User: The target is a DUF4440 domain-containing protein from Micrococcales.

Target sequence: MTDATAAAIAGELALLDPALRADRDTASRLIDPEFVEVGQGGRLWDHAAILHEFGSASSMPHVMVSEMDARRLADHLVLVTYVSTIENRSVRRSSIWRDSDVGWRVMFHQGTRID

Starting antibody Fv, numbered sequentially along each chain: VH: QVQLPESGPRLVKPSETLSLTCSVSGESIDSFAYYWTWIRQHPGKGLEWIGNIYFYGRKNYSPSLKTRLTISIDTSKNQFYLRLNSATAADTAVYYCARAILAVSTDGKFGLTMDVWGQGTTVTVSS VL: DIVMTQSPLSLPVTPGEPASISCRSSQSLLYSNYYSSRDWYLQKPGQSPQLLIYLISERFSGVPDRFSGSGSGTYFTLKISRVEAEDVGVYYCMQSLQYYFTFGQGTKVEIK

The two are predicted to dock like this:
């Protein structure tokens, strides 16, 4: 079993749950203070913005995940890639997870729409 | 060393609620990689999955028990619980708690597997 | 509902000889399910179940290398290359599909 890869996958899947996203204390345990996201439309989000957005989105369709893969880039870095599908809209996603003294946290996320 | 002792009444009267506690020791119950699981084994029979719970409260139940089943968690006590309403003699079994962990293989397969099991507790439902 | 069917249900063995247990899932998994595991557990007499093999072929920590797993599609197999007396008990296959778990009926392995 690969502890770093499992932690990153578990964290990514946890953040796909709308109820967990809405729980700011729980969600902030998974989001790095230096977090940056490039949204599927090109918008930039930082740590504060993404936590605020999670708290305001209380109703969301189920997210289907496919093609999930994770690989260790370095002792403290894991790359996670996957496809998310909501209804008929798919997005190819990548995340970089960083180990810290308080656990694994996502520091970068980017989505790219699939036609 | 992680241990998962089960506890609760060993004798339950029909129509009453079967209630069990799993006390997690050796680690914190609030991990993002774990699902806390109940399994039972009827006398002379095989294993039957009952349900599981994620530390912030999300639950998954066996369809056959769903209408009578409640699983709950208290992270401050490092415990999770089983309640099965309207007990009958058919609920007589050994009850196990288990930790389900997200496992990942070197070739990229992943899924939930139960790597730590409690010792089991026998519950008898009879008048 | 997924049904897991084990074969055989009873397996008398002679120590030193190989043994094989198979399990068949009633449902073919499509790649669209984002995670699942196919496991083997051993319940020795008077004990709790213990994990032997997960993710089809991964040996759990401390499990001897005489135990191996394989499979594809709906079918997966546990093999014991040389059975030892300590290997007696009931073997269960299990499949997890996301958060839902299903066990096979069990295979009782005992010394002839």
């Amino acid at each position: 079993m690969t502890d770093a890869t499992a932690a990153a996958i578990a964290g990514e899947l946890a953040l796909l749950d709308p109820a967990l996203r809405a729980d700011r204390d729980t969600a902030s345990r998974l989001i790095d203070p230096e977090f940056v996201e490039v949204g599927q439309g090109g918008r930039l989000w930082d740590h504060a913005a993404i936590l605020h957005e999670f708290g305001s989105a209380s109703s969301m369709p189920h997210v289907m995940v496919s093609e999930m893969d994770a690989r260790r880039l370095a002792d403290h870095l894991v790359l996670v890639t996957y496809v998310s599908t909501i209804e008929n809209r798919s997005v190819r996603r990548s995340s970089i997870w960083r180990d810290s003294d308080v656990g694994w946290r996502v520091m970068f996320h980017q989505g790219t729409r699939i036609d | 060393q992680v241990q998962l002792p089960e506890s609760g009444p060993r004798l339950v009267k029909p129509s009453e609620t079967l209630s069990l506690t799993c006390s997690v020791s050796g680690e914190s119950i609030d991990s993002f990689a774990y699902y806390w699981t109940w399994i039972r084994q009827h006398p002379g029979k095989g294993l039957e999955w009952i349900g599981n719970i994620y530390f912030y409260g999300r639950k998954n139940y066996s369809p056959s028990l769903k209408t009578r089943l409640t699983i709950s968690i208290d992270t401050s006590k490092n415990q999770f619980y089983l309640r099965l309403n309207s007990a009958t003699a058919a609920d007589t079994a050994v009850y196990y708690c288990a930790r389900a962990i997200l496992a990942v293989s070197t070739d990229g397969k992943f899924g939930l597997t139960m790597d730590v099991w409690g010792q089991g507790t026998t519950v008898t439902v009879s008048s | 509902d997924i049904v897991m069917t084990q074969s055989p249900l009873s397996l008398p063995v002679t120590p030193g000889e190989p043994a094989s247990i198979s399990c068949r899932s009633s449902q073919s998994l499509l790649y669209s399910n984002y995670y699942s595991s196919r496991d083997w557990y051993l319940q020795k007499p008077g004990q709790s179940p213990q994990l032997l093999i997960y993710l089809i072929s991964e040996r759990f920590s401390g499990v001897p290398d005489r135990f191996s797993g394989s499979g594809s599609g709906t079918y997966f197999t546990l093999k014991i290359s040389r059975v030892e007396a300590e290997d007696v008990g009931v073997y269960y296959c299990m499949q997890s599909l996301q958060y839902y778990f299903t066990f096979g009926q069990g295979t009782k392995v005992e010394i002839k």

Every structure and binding outcome discussed here comes from computation, not from experiment.

What does heavy Y56→F do in CDR-H2?

Advisor: It comes out ahead in the prediction and becomes the parent sequence. Tyrosine lies against target A19 and L20; phenylalanine keeps both and also reaches D23 and T26, while heavy A103 loses target M1. Dropping the hydroxyl may let the ring settle more easily against this partly nonpolar patch.

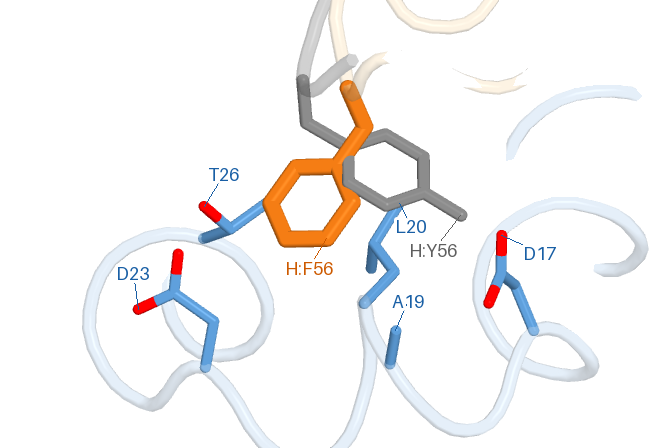
Heavy Y56→F near target A19, L20, D23 and T26, with the old side chain gray, the new one orange and target residues blue. The close-ups each come from a single predicted structure, whose polar contacts are dashed; a bond that most other predictions lack is treated as absent in the text.

User: What about heavy F32→V, in CDR-H1?

Advisor: That candidate falls far behind in the prediction. Phenylalanine nestles among the target's helical residues L20, T26, R29 and L30, whereas valine yields no reliable model of the complex. Its short side chain probably cannot fill the same space.

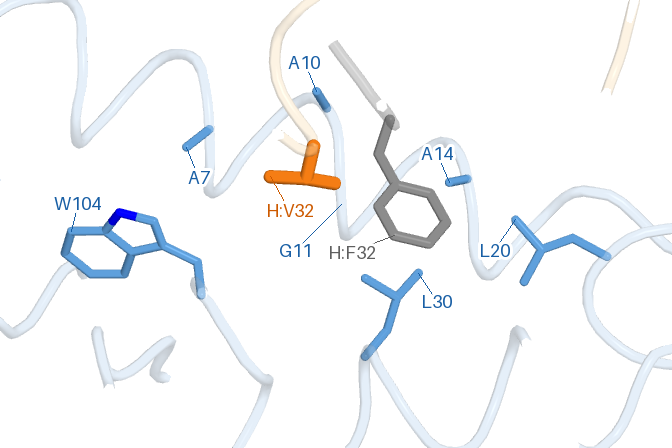
Heavy F32→V, with target A10, A14, L20 and L30.

User: How does heavy F110→M fare in CDR-H3?

Advisor: It comes out level, so the parent sequence stays. Methionine keeps the ring's contacts with target I9 and M68, suggesting that a flexible hydrophobic chain can serve here. Heavy I101 picks up target T2 and light Y54 picks up M1, with no net predicted benefit.

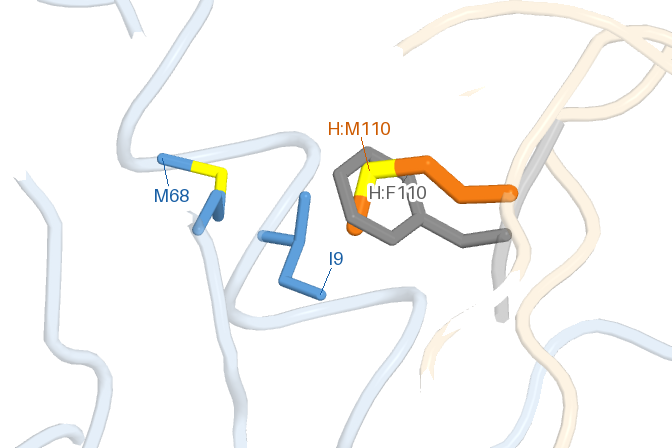
Heavy F110→M beside target I9 and M68.

User: And heavy F110→Q?

Advisor: The prediction puts it far behind. Glutamine still meets target I9 and M68, and even adds a hydrogen bond to the M68 backbone. Since similarly sized methionine is tolerated, the likely cost is placing a polar amide between greasy side chains.

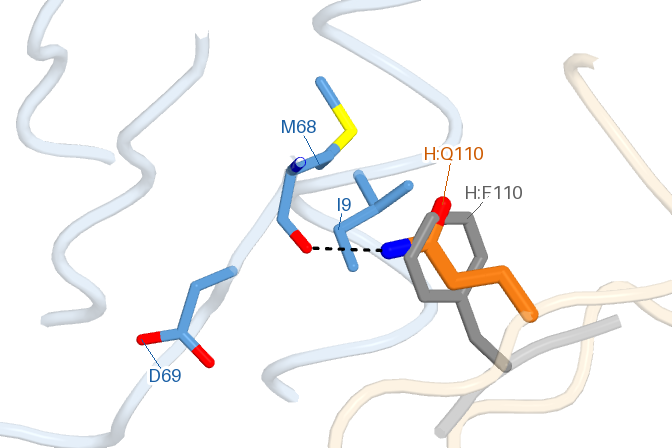
Heavy F110→Q with target I9, M68 and D69.

User: What happens with heavy D30→Y in CDR-H1?

Advisor: This also comes out far behind. Aspartate holds target R29 through a salt bridge and a backbone hydrogen bond. Tyrosine rests against R29 and hydrogen-bonds to it, but has no negative charge, so the lost salt bridge is the probable cause.

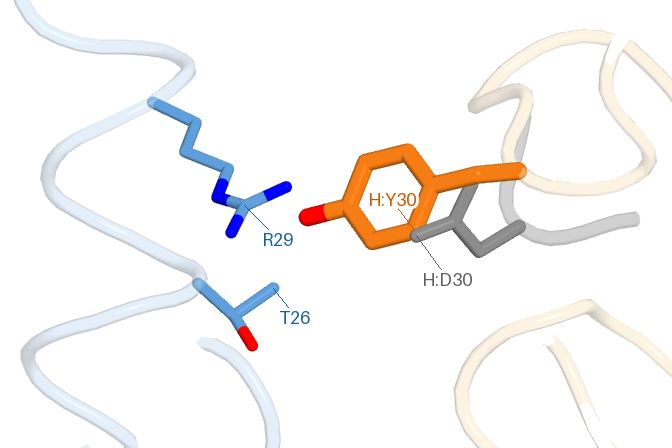
Heavy D30→Y near target T26 and R29.

User: What does the prediction say about heavy F32→W?

Advisor: It lands far behind the parent sequence. Phenylalanine's fit against target L20, T26, R29 and L30 gives way to an uncertain placement of the antibody. Tryptophan may be too bulky, and aromatic character alone does not appear to suffice.

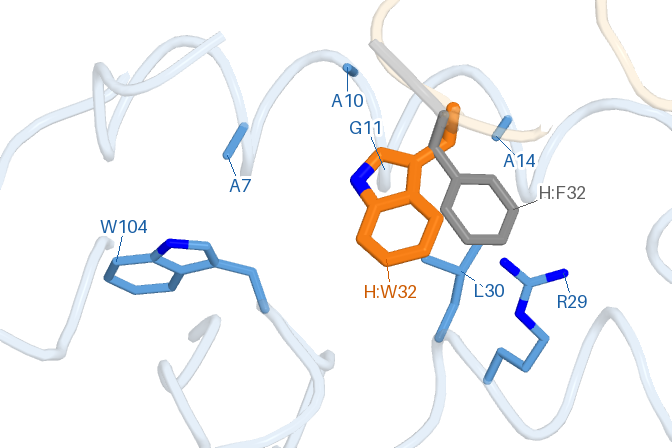
Heavy F32→W, with target A14, R29, L30 and W104.

User: Where does heavy Y54→P, in CDR-H2, end up?

Advisor: Ahead in the prediction, so the parent sequence now carries heavy Y54→P + Y56→F. Tyrosine only grazes target A14 and L20, and proline makes no lasting contact. Nearby heavy F56 shifts, however, gaining target A14 and D17 while leaving A19, D23 and T26. The benefit may be indirect, with proline reshaping the loop or freeing room for that ring.

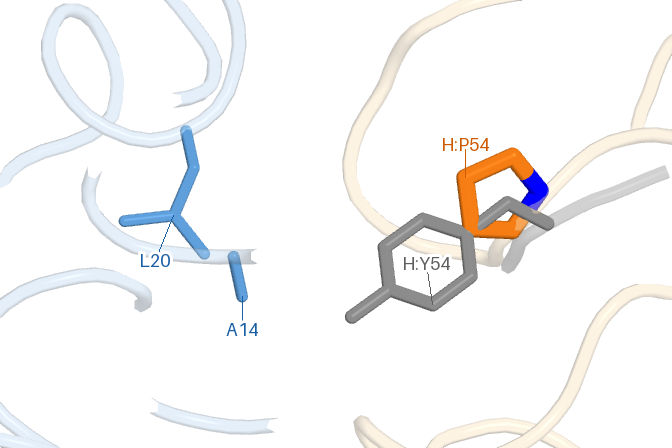
Heavy Y54→P near target A14 and L20.

User: How about heavy F32→L?

Advisor: It comes out far behind. No dependable binding arrangement is predicted once leucine replaces the ring that sits against target L20, T26, R29 and L30. Leucine is hydrophobic but branched, which suggests that the site needs phenylalanine's flat shape too.

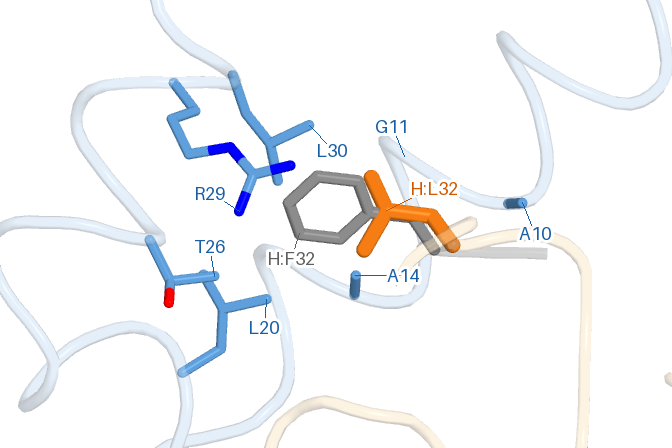
Heavy F32→L, with target L20, T26, R29 and L30.

User: On the light chain, what does N33→S do in CDR-L1?

Advisor: The prediction is essentially unchanged, and the parent sequence keeps asparagine. That residue leans on S66 in a target strand, while serine just brushes V65, S66 and E67. The closer contact seems to contribute little.

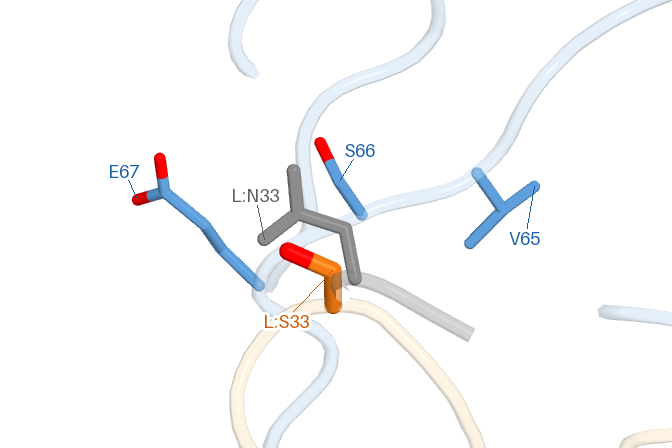
Light N33→S alongside target V65, S66 and E67.

User: And heavy R58→Y, in CDR-H2?

Advisor: This candidate comes out behind. In the parent sequence, arginine makes only slight contact with D17 in a target loop; tyrosine gives a hydrogen bond to D17 involving backbone. Arginine forms a salt bridge there in the starting design, so even a loosely placed positive charge may be worth more than the new bond.

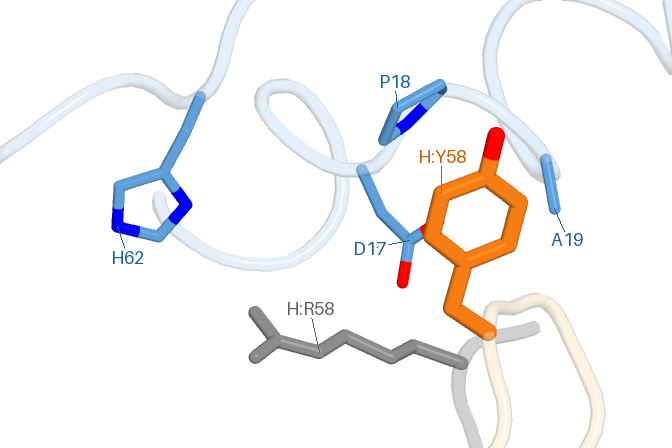
Heavy R58→Y near target D17, P18 and A19.

User: What comes of heavy V104→T in CDR-H3?

Advisor: It runs about even in the prediction and is not kept. Valine touches T5 and A6 on the target's first helix. Threonine, nearly the same shape, keeps A6 and hydrogen-bonds to T5, apparently a fair exchange for the lost nonpolar contact.

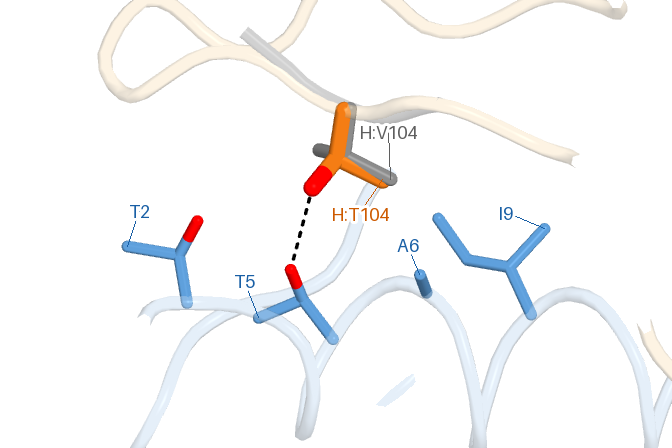
Heavy V104→T beside target T5 and A6.

User: What about light Y34→G, in CDR-L1?

Advisor: It comes out level, leaving the parent sequence as it is. Tyrosine lies against M64 in a target strand, and glycine has no persistent contact. Losing a whole ring so cheaply suggests that this contact is peripheral.

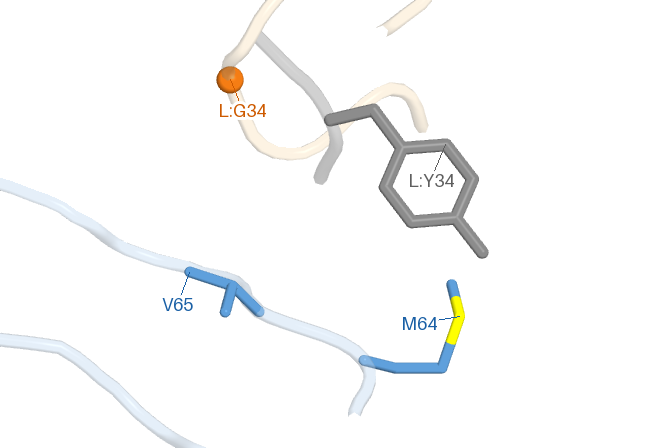
Light Y34→G near target M64 and V65.

User: How does heavy F55→S compare, in CDR-H2?

Advisor: It drops far behind in the prediction. Phenylalanine covers target T26, and with serine the complex can no longer be modelled with confidence. A small polar side chain presumably cannot replace the ring's broad surface against that helix.

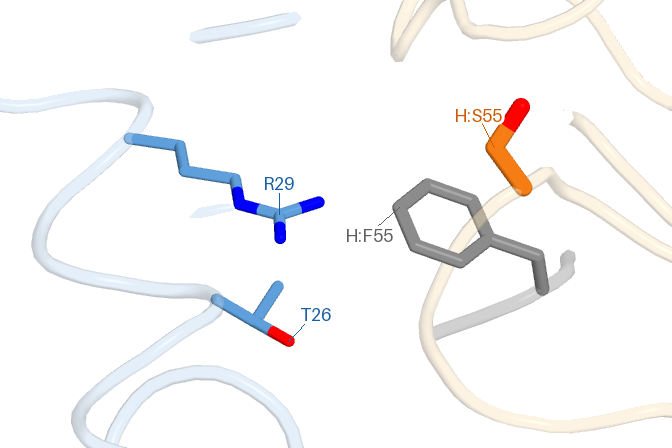
Heavy F55→S, with target T26 and R29.

User: And heavy F32→H?

Advisor: Histidine comes out far behind. Where phenylalanine engages target L20, T26, R29 and L30, this candidate has no trustworthy predicted arrangement. Its ring is flat but smaller and more polar, so size, shape and hydrophobicity probably all matter here.

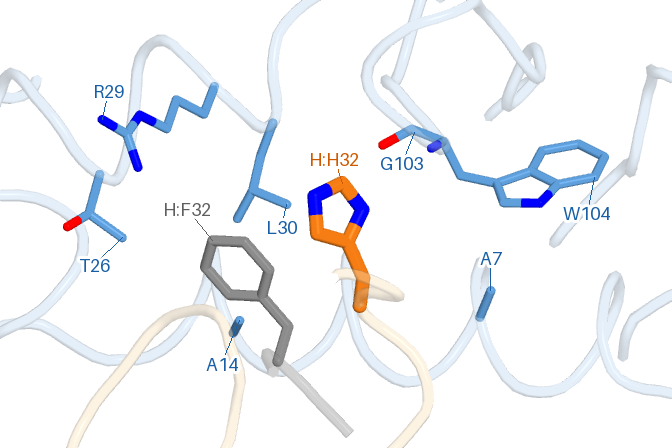
Heavy F32→H, with target T26, R29 and L30.

User: What does heavy L102→I do in CDR-H3?

Advisor: It finishes level, so leucine stays. Leucine contacts target I9 and A10, while isoleucine retains only A10. This stretch of helix seems forgiving about how a hydrophobic side chain branches.

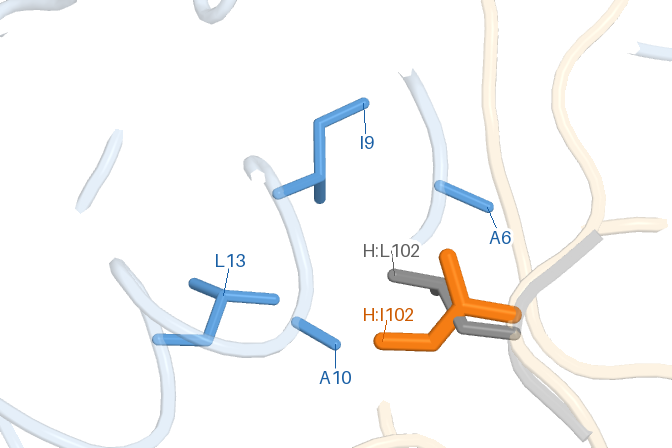
Heavy L102→I near target I9 and A10.

User: And heavy L102→W?

Advisor: That is also about even in the prediction and is not carried forward. Tryptophan keeps target A10 and trades I9 for L13, a turn along the helix, while light Y35 gains target V65. There appears to be room for bulk, but no reward for it.

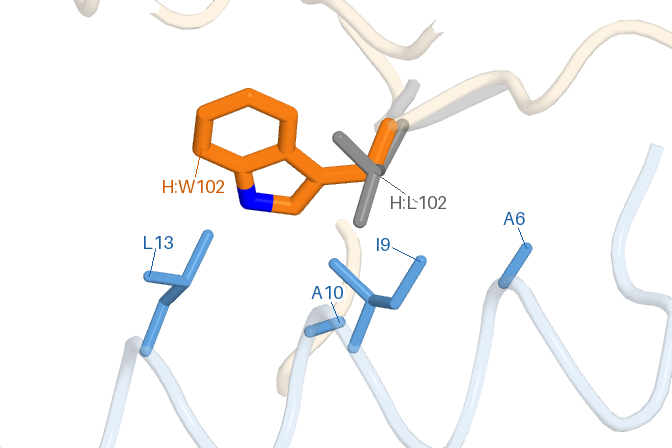
Heavy L102→W near target I9, A10 and L13.

User: What happens with heavy F56→W?

Advisor: It comes out ahead and becomes the parent sequence. Phenylalanine touches target A14, D17 and L20. Tryptophan keeps A14 and L20, regains A19 and hydrogen-bonds to D17. The indole plausibly suits this mixed patch by covering the nonpolar residues while offering an NH to the aspartate.

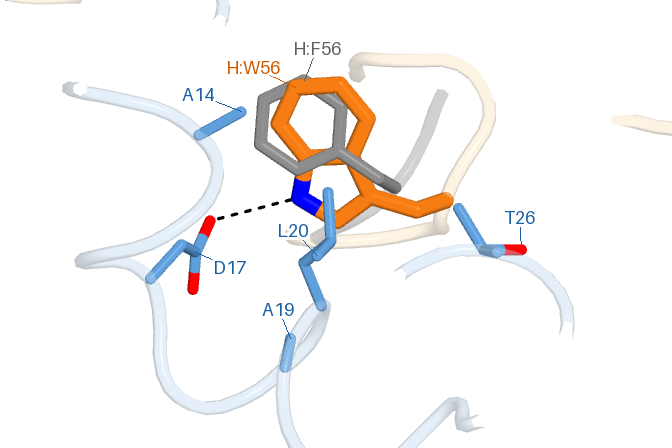
Heavy F56→W with target A14, D17, A19 and L20.

User: Which design is best overall?

Advisor: The one carrying heavy Y54→P + Y56→W, which comes out far ahead of the start and has a confidently predicted interface.

Its sequence is: VH: QVQLPESGPRLVKPSETLSLTCSVSGESIDSFAYYWTWIRQHPGKGLEWIGNIPFWGRKNYSPSLKTRLTISIDTSKNQFYLRLNSATAADTAVYYCARAILAVSTDGKFGLTMDVWGQGTTVTVSS VL: DIVMTQSPLSLPVTPGEPASISCRSSQSLLYSNYYSSRDWYLQKPGQSPQLLIYLISERFSGVPDRFSGSGSGTYFTLKISRVEAEDVGVYYCMQSLQYYFTFGQGTKVEIK

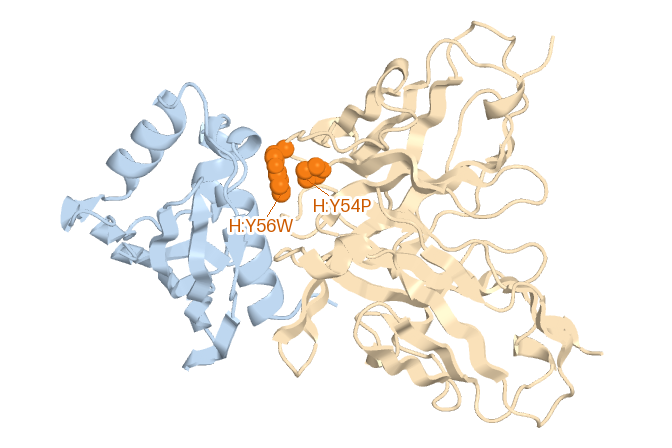
The whole final complex, with the target pale blue, the binder pale orange and the side chains that differ from the start as orange spheres.

User: So what does this target want from a binder?

Advisor: The predictions favor phenylalanine at heavy 32 and 55, against the target helix bearing T26 and R29, with aspartate at heavy 30 to pair with R29. Around target A14, D17, A19 and L20, they favor tryptophan at heavy 56, tried only alongside proline at heavy 54, and arginine at heavy 58. Heavy 110 needs a hydrophobic side chain, phenylalanine or methionine, against target I9 and M68.

Heavy 102 and 104 and light 33 and 34 tolerate the changes tried, without gaining from them. For predicted binding, avoid valine, leucine, histidine or tryptophan at heavy 32, a small polar residue at heavy 55, a polar amide at heavy 110, and trading the charge at heavy 30 or 58 for tyrosine.